The target is an aminotransferase class III-fold pyridoxal phosphate-dependent enzyme from an unclassified Rhizobium, possibly just one domain of it.

Target sequence: MAWINFDGGSTIGHQGSECGIILLDEEHSDGARVTLERCVRVPFAITCGLYGSMAHTVFIGSEQEALDTFHAIKTNLDALIAI

Starting nanobody, numbered sequentially along the chain: QVQLQESGGGLEQAGDSLRLSCAASGLTLSNYNMGWFRQAPGKEREFVAYISSGGDRTYYTNSVKGRFTISRDNAKNTVYLQMNSLKPEDTAVYYCARLIRGGWIDRAGDYDYWGQGTQVTVSS

Co-folded model of the target and the binder:
Amino acid sequence: MAWINFDGGSTIGHQGSECGIILLDEEHSDGARVTLERCVRVPFAITCGLYGSMAHTVFIGSEQEALDTFHAIKTNLDALIAI
Amino acid sequence: QVQLQESGGGLEQAGDSLRLSCAASGLTLSNYNMGWFRQAPGKEREFVAYISSGGDRTYYTNSVKGRFTISRDNAKNTVYLQMNSLKPEDTAVYYCARLIRGGWIDRAGDYDYWGQGTQVTVSS
């Protein structure tokens, strides 16, 4: 199964868990999620994890690095889900 | 006025089944993602289960996978938690709650409306 927009993309443009504005928000059918927010004091926050486990947040200073990291985290979570 | 009302809790023996209900008033549940949490005495609220607004996505904490099933009946404005193979460690007050838009499903702080809870007690 592939990554899809969380909640059909309804979260995009709304406030997220780090109180920023959600730019990307994807979930894996096997129970993982990655959310990218544009924030005020720290320009970007990415929250990611497996459902039922700890979620982790990283803070990133540039949009391009945040996009690159978002996609890298998806790849890492794919590998973790595959065991 | 927005209210979530849990019901169906009770005293059960290990191995029993129990179904909890969460009925909403002042709130149309079909617009919202919903979750169940539980809180044992002296512990923090713990995520139990999540269901998407359309019912097509569900997730469970590891300790209840295969035993609990979350479901919804949007026509009745109600969410359910079917609890099978109950264990003494399932003893807790069970709460239903509404996930905020943009919230993470297993973060209690991302839920903005909560029911008052229903007690489930499982004896060995």

All structures and binding outcomes here are computed predictions, and none has been measured.

Does W to G at position 104, in the binder's CDR3, sacrifice binding strength?

Result: Yes, predicted strength falls. In the starting design, our reference, W104 lies against target R33, T47, C48, G49 and A55 and hydrogen bonds to T35. Glycine has no side chain to cover this largely strand-built surface, and the candidate cannot be docked reliably, suggesting that the tryptophan is an anchor.

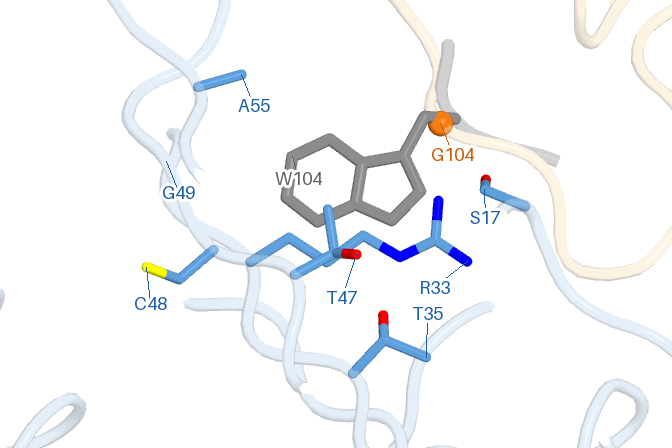
W to G at position 104 near target R33, T35 and T47, with the old side chain gray, the new orange and target residues blue. In every panel, a dashed line is a polar contact in that particular model; the description keeps to bonds found in a majority of the models.

What would you expect from Y to A at position 59 in CDR2, with R to M at 101 and R to Y at 107 in CDR3?

Result: They probably weaken binding. In the reference, Y59 hydrogen bonds to target E27, R101 hydrogen bonds to H14, and R107 forms a salt bridge with E18. The candidate's placement is uncertain, and no single substitution can be blamed. The reference stands.

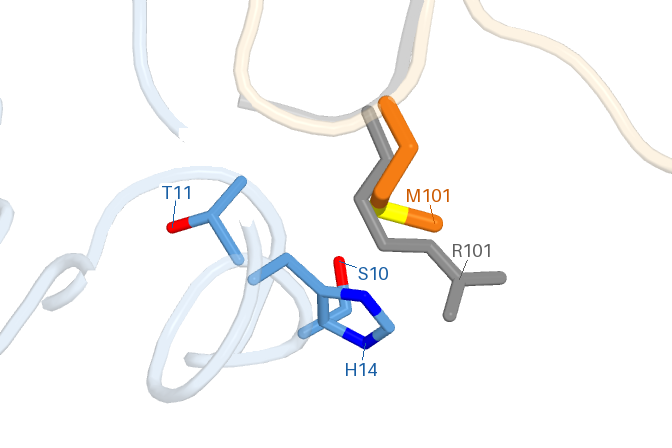
R to M at position 101, with target S10, T11 and H14.

Does binding survive Y to W at position 59 and D to Q at position 106 intact?

Result: Yes, and it is predicted to improve greatly. W59 gives up the tyrosine's hydrogen bond to target E27, but its broader ring rests on S29 and D30 as well as G31 and Y51. In CDR3, where D106 only grazed the target, the neutral amide of Q106 hydrogen bonds to the backbone of target L50 and S53. Binder N62 also meets target G52. Either substitution could drive the gain, and both enter the new reference.

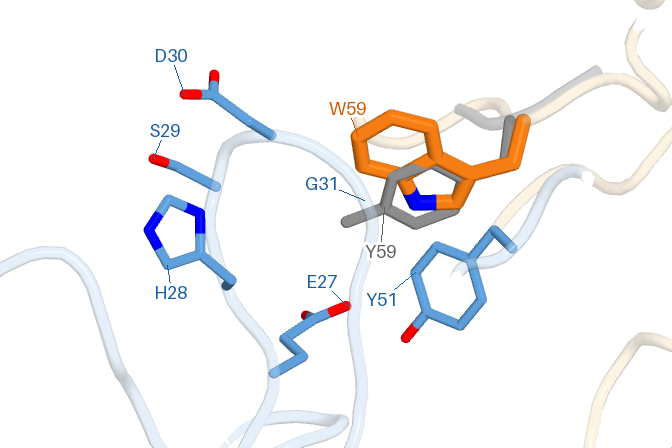
Y to W at position 59, with target E27, S29, D30, G31 and Y51.

Is binding enhanced by S to N at position 52 in CDR2, with I to F at 105 and A to P at 108 in CDR3?

Result: Yes, the prediction is enhanced binding. N52 just reaches target D7, where serine had no stable contact. F105 sits against target Y51, as isoleucine did, and neither residue at 108 holds a contact. Binder R57 gains a hydrogen bond to the target's S29 backbone, while the binder's N62, R101 and W104 each lose an interaction. These mixed changes do not clearly explain the gain. This candidate becomes the reference.

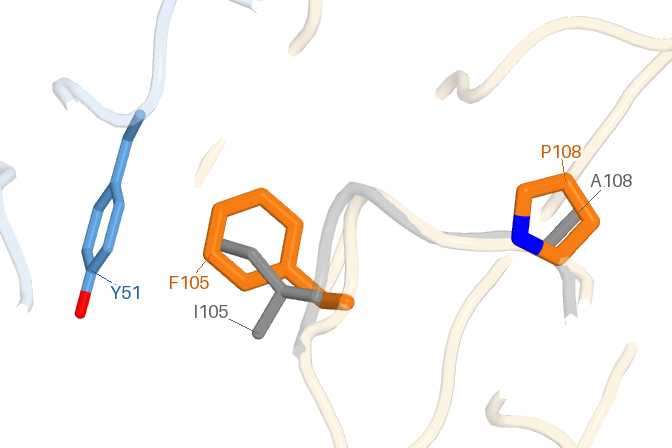
I to F at position 105 and A to P at position 108, with target Y51.

Are R to I at position 101, W to L at 104 and D to S at 110, all in CDR3, worth making?

Result: Probably not; binding is predicted to fall sharply. I101 still touches target H14, but L104 reaches only S17 and T47, losing most of the tryptophan's coverage and its bond to T35. S110 drops the aspartate's hydrogen bond to target S17, and binder R107 loses its bonds to S17 and T57. The losses probably add up, and the reference stays.

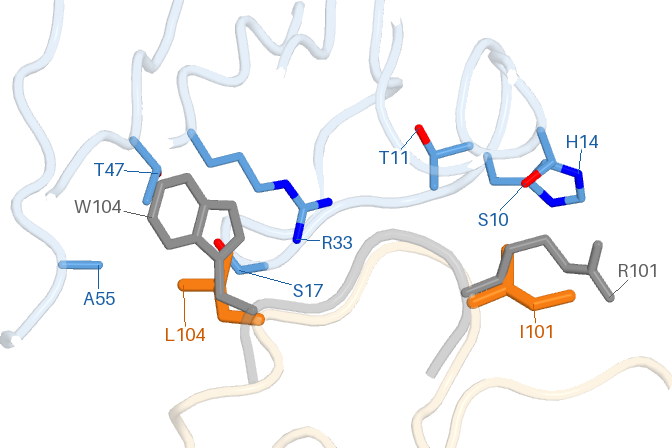
W to L at position 104 and R to I at position 101, with target H14, S17, R33 and T47.

How would you characterise the effect of G to E at position 102, W to I at 104 and R to L at 107?

Result: Very unfavourable for predicted binding. No dependable model of the complex emerges. Isoleucine lacks the ring that covered target R33 to T35, and leucine cannot reproduce the arginine's polar links to S17, E18 and T57. Glutamate may also crowd target Q15 and G16, though the three effects cannot be separated. None is kept.

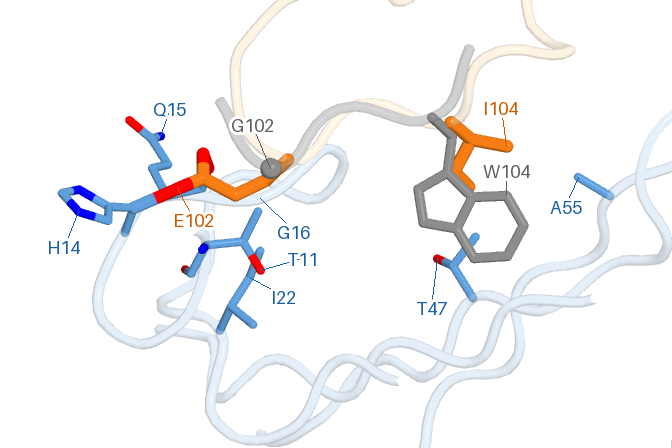
W to I at position 104 and G to E at position 102, with target Q15, G16, T47 and A55.

Does N to D at position 52 sacrifice binding strength?

Result: Yes, modelled strength drops. The light contact with target D7 disappears, as do hydrogen bonds from N33, in the binder's CDR1, to D7 and from binder R57 to the target's S29 backbone. Aspartate is shaped much like asparagine, so repulsion between two negative charges is the likely cause. The reference keeps N52.

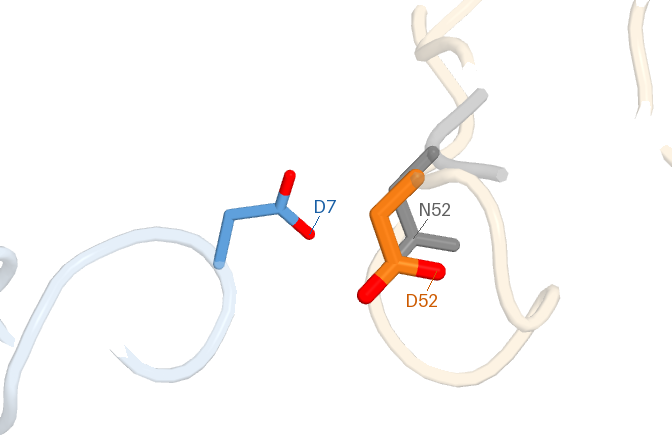
N to D at position 52, with target D7.

What, if anything, would you expect Y to W at position 50, in CDR2, to do to binding?

Result: Probably strengthen it, and by a lot. Tyrosine only brushed target F6 and D7, whereas tryptophan settles against the aromatic F6 and Y51. Its neighbours engage too: binder N33 meets F6, and binder N52 and the backbone of binder S53 hydrogen bond to D7. The larger ring seems to fill a gap and seat the surrounding loops. W50 joins the reference.

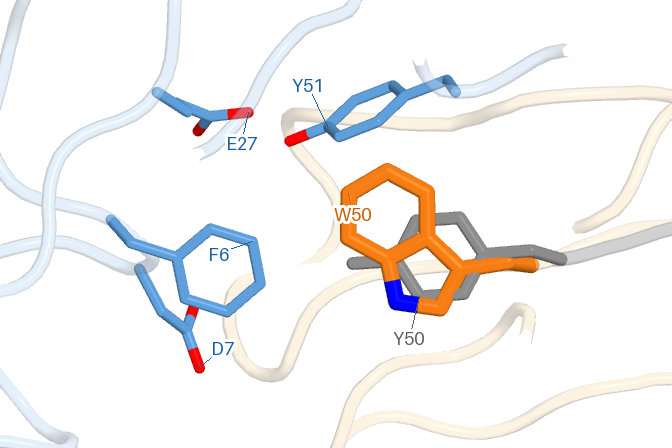
Y to W at position 50, with target F6, D7 and Y51.

Does binding survive R to K at position 57, in CDR2, intact?

Result: No, it is predicted to weaken greatly. Lysine keeps the salt bridge with target E27 but loses the arginine's hydrogen bonds to the backbone of H28 and S29. Binder N33, W50 and N52 each lose a contact too. Charge alone appears insufficient: arginine's flat guanidinium group can donate several hydrogen bonds over a wider span. R57 stays.

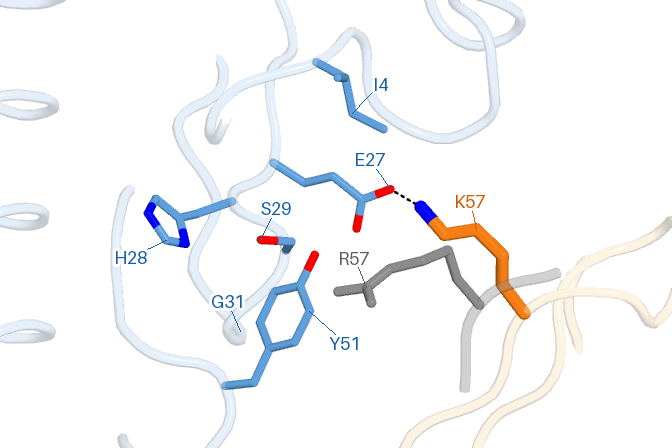
R to K at position 57, with target E27, H28 and S29.

Is binding enhanced by W to R at position 50?

Result: No, it is much diminished in the model. R50 makes a salt bridge with target E27 but abandons F6 and Y51. Binder R57 loses its bonds to the target's backbone, and binder G102 its bond to Q15. Extra contacts from binder W59 and W104 do not compensate. Aromatic packing seems worth more here than another charge pair, and the reference is unchanged.

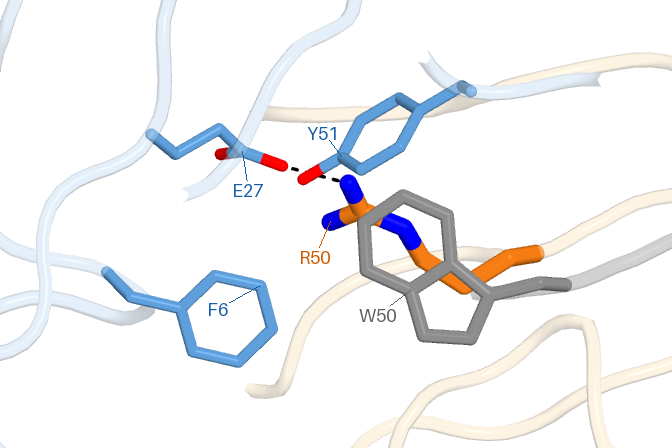
W to R at position 50, with target F6, E27 and Y51.

Are S to G at position 53 in CDR2, W to F at 104 and R to M at 107 worth making?

Result: Probably not; a large loss of binding is predicted. G53 lets go of target D7. F104 preserves most of the tryptophan's packing but cannot hydrogen bond to target T35. M107 merely rests on target A55, without the polar links to S17, E18 and T57. Binder Q106 gains a bond to the target's backbone, but N33 and W50 lose contacts. With blame unresolved, all three are dropped.

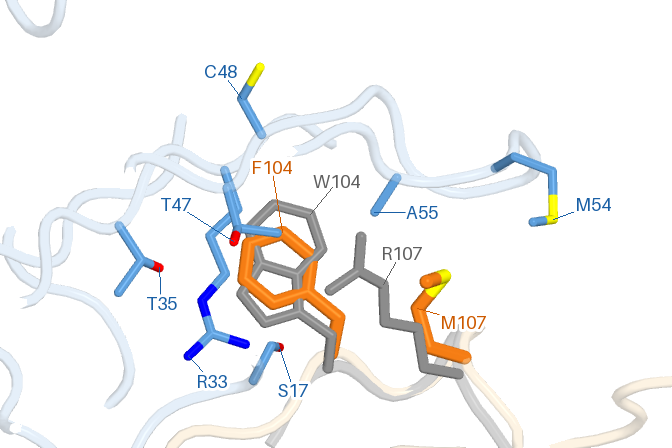
W to F at position 104 and R to M at position 107, with target S17, T35, T47 and A55.

How would you characterise N to Y at position 52, G to E at 103 and Q to H at 106?

Result: Strongly unfavourable, according to the prediction. In the reference, N52 hydrogen bonds to target D7, the G103 backbone bonds to R33, and Q106 makes only glancing contact. The candidate has no trustworthy bound arrangement. Added bulk at 52 or 103 could be responsible, but neither is tested alone. The reference holds.

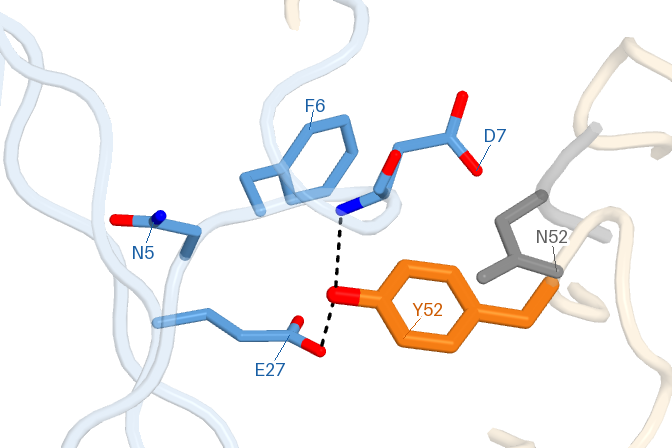
N to Y at position 52, with target N5, F6 and D7.

Do S to N at position 53 and R to L at position 101 sacrifice binding strength?

Result: Yes, a great deal of predicted strength. Serine held target D7 through both backbone and side chain, while asparagine hardly reaches it, and binder N52 loses its D7 bond too. Leucine still lies against target H14 but cannot hydrogen bond to it. Either substitution may be costly, and neither is carried forward.

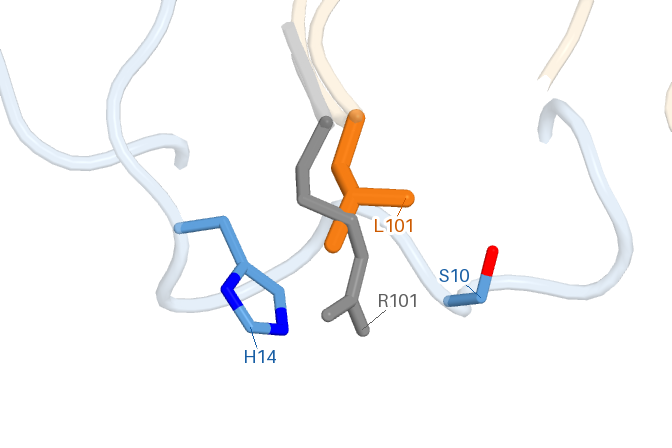
R to L at position 101, with target S10 and H14.

What would you expect from R to N at position 101 with G to K at position 102?

Result: Probably much weaker binding. The model cannot place this candidate with confidence. In the reference, R101 holds target H14 and G102 pairs backbone to backbone with Q15. Asparagine may be too short, or lysine too bulky for so close an approach. The reference is retained.

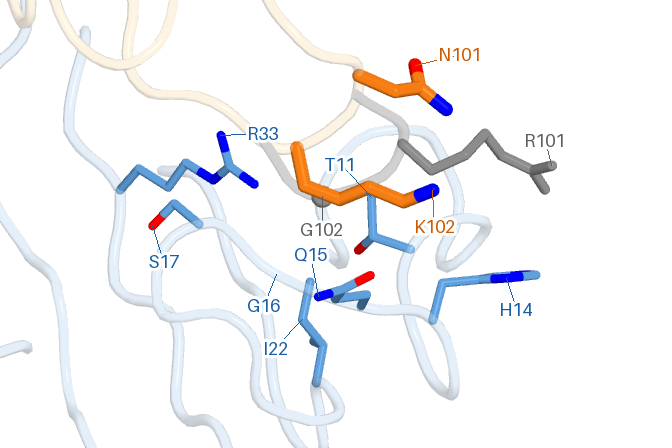
G to K at position 102 and R to N at position 101, with target H14, Q15 and G16.

Does binding survive W to R at position 50 combined with S to A at position 53?

Result: No, the computed loss is large. R50 now touches target F6 and forms salt bridges with both D7 and E27, yet still misses Y51. A53 has no lasting contact, binder N52 releases D7, and binder R57 again loses its bonds to the target's backbone. Since R50 alone was already costly, the alanine's share is unknown. Both are discarded.

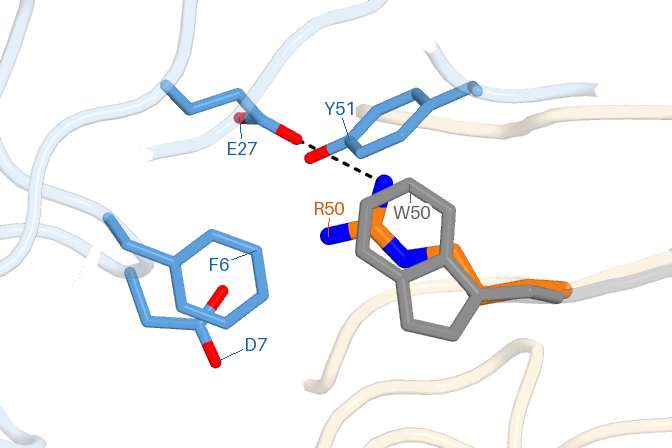
W to R at position 50, with target F6, D7, E27 and Y51.

Is binding enhanced by F to W at position 105?

Result: No, predicted binding is greatly diminished. Both rings lie against target Y51. Binder W104 gains contact with target G49, while binder N33 loses F6. These small shifts do not explain so large a fall, though the bigger ring may fit less well. F105 stays.

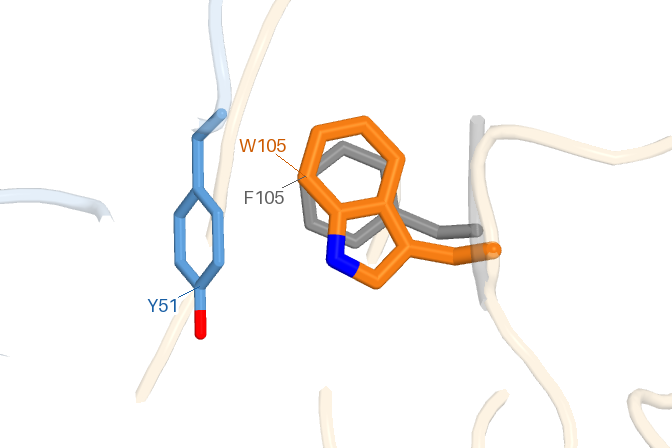
F to W at position 105, with target Y51.

The best design overall is the reference established by Y to W at position 50. It also carries N52, W59, F105, Q106 and P108, and is predicted to bind far better than the start, with a confidently modelled interface.

Final sequence: QVQLQESGGGLEQAGDSLRLSCAASGLTLSNYNMGWFRQAPGKEREFVAWINSGGDRTWYTNSVKGRFTISRDNAKNTVYLQMNSLKPEDTAVYYCARLIRGGWFQRPGDYDYWGQGTQVTVSS

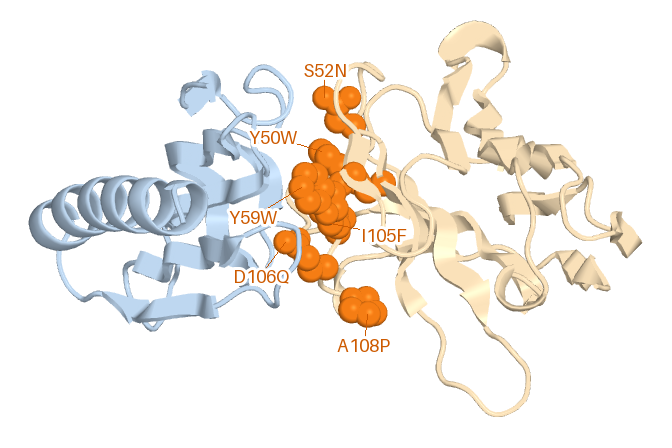
The whole final complex, with the target pale blue, the binder pale orange and side chains that differ from the start as orange spheres.

For this target, the predictions favour well-fitted aromatic rings surrounded by specific hydrogen bonds. Binder W104 covers the strands at target R33 to T35, T47 and C48. Binder W50, W59 and F105 gather around target Y51, with W50 also reaching F6. Target D7 suits small, neutral hydrogen-bond donors, supplied by binder N33, N52 and S53, while target E27 and the adjacent backbone favour arginine at binder position 57.

The predictions also favour keeping binder R101 on target H14, R107 on S17, E18 and T57, D110 on S17, and glycines at 102 and 103, although these were only changed in combinations. They argue against shrinking the binder's side chain at 104, enlarging 105 to tryptophan, putting a negative charge at 52, using lysine at 57, or trading the ring at 50 for salt bridges.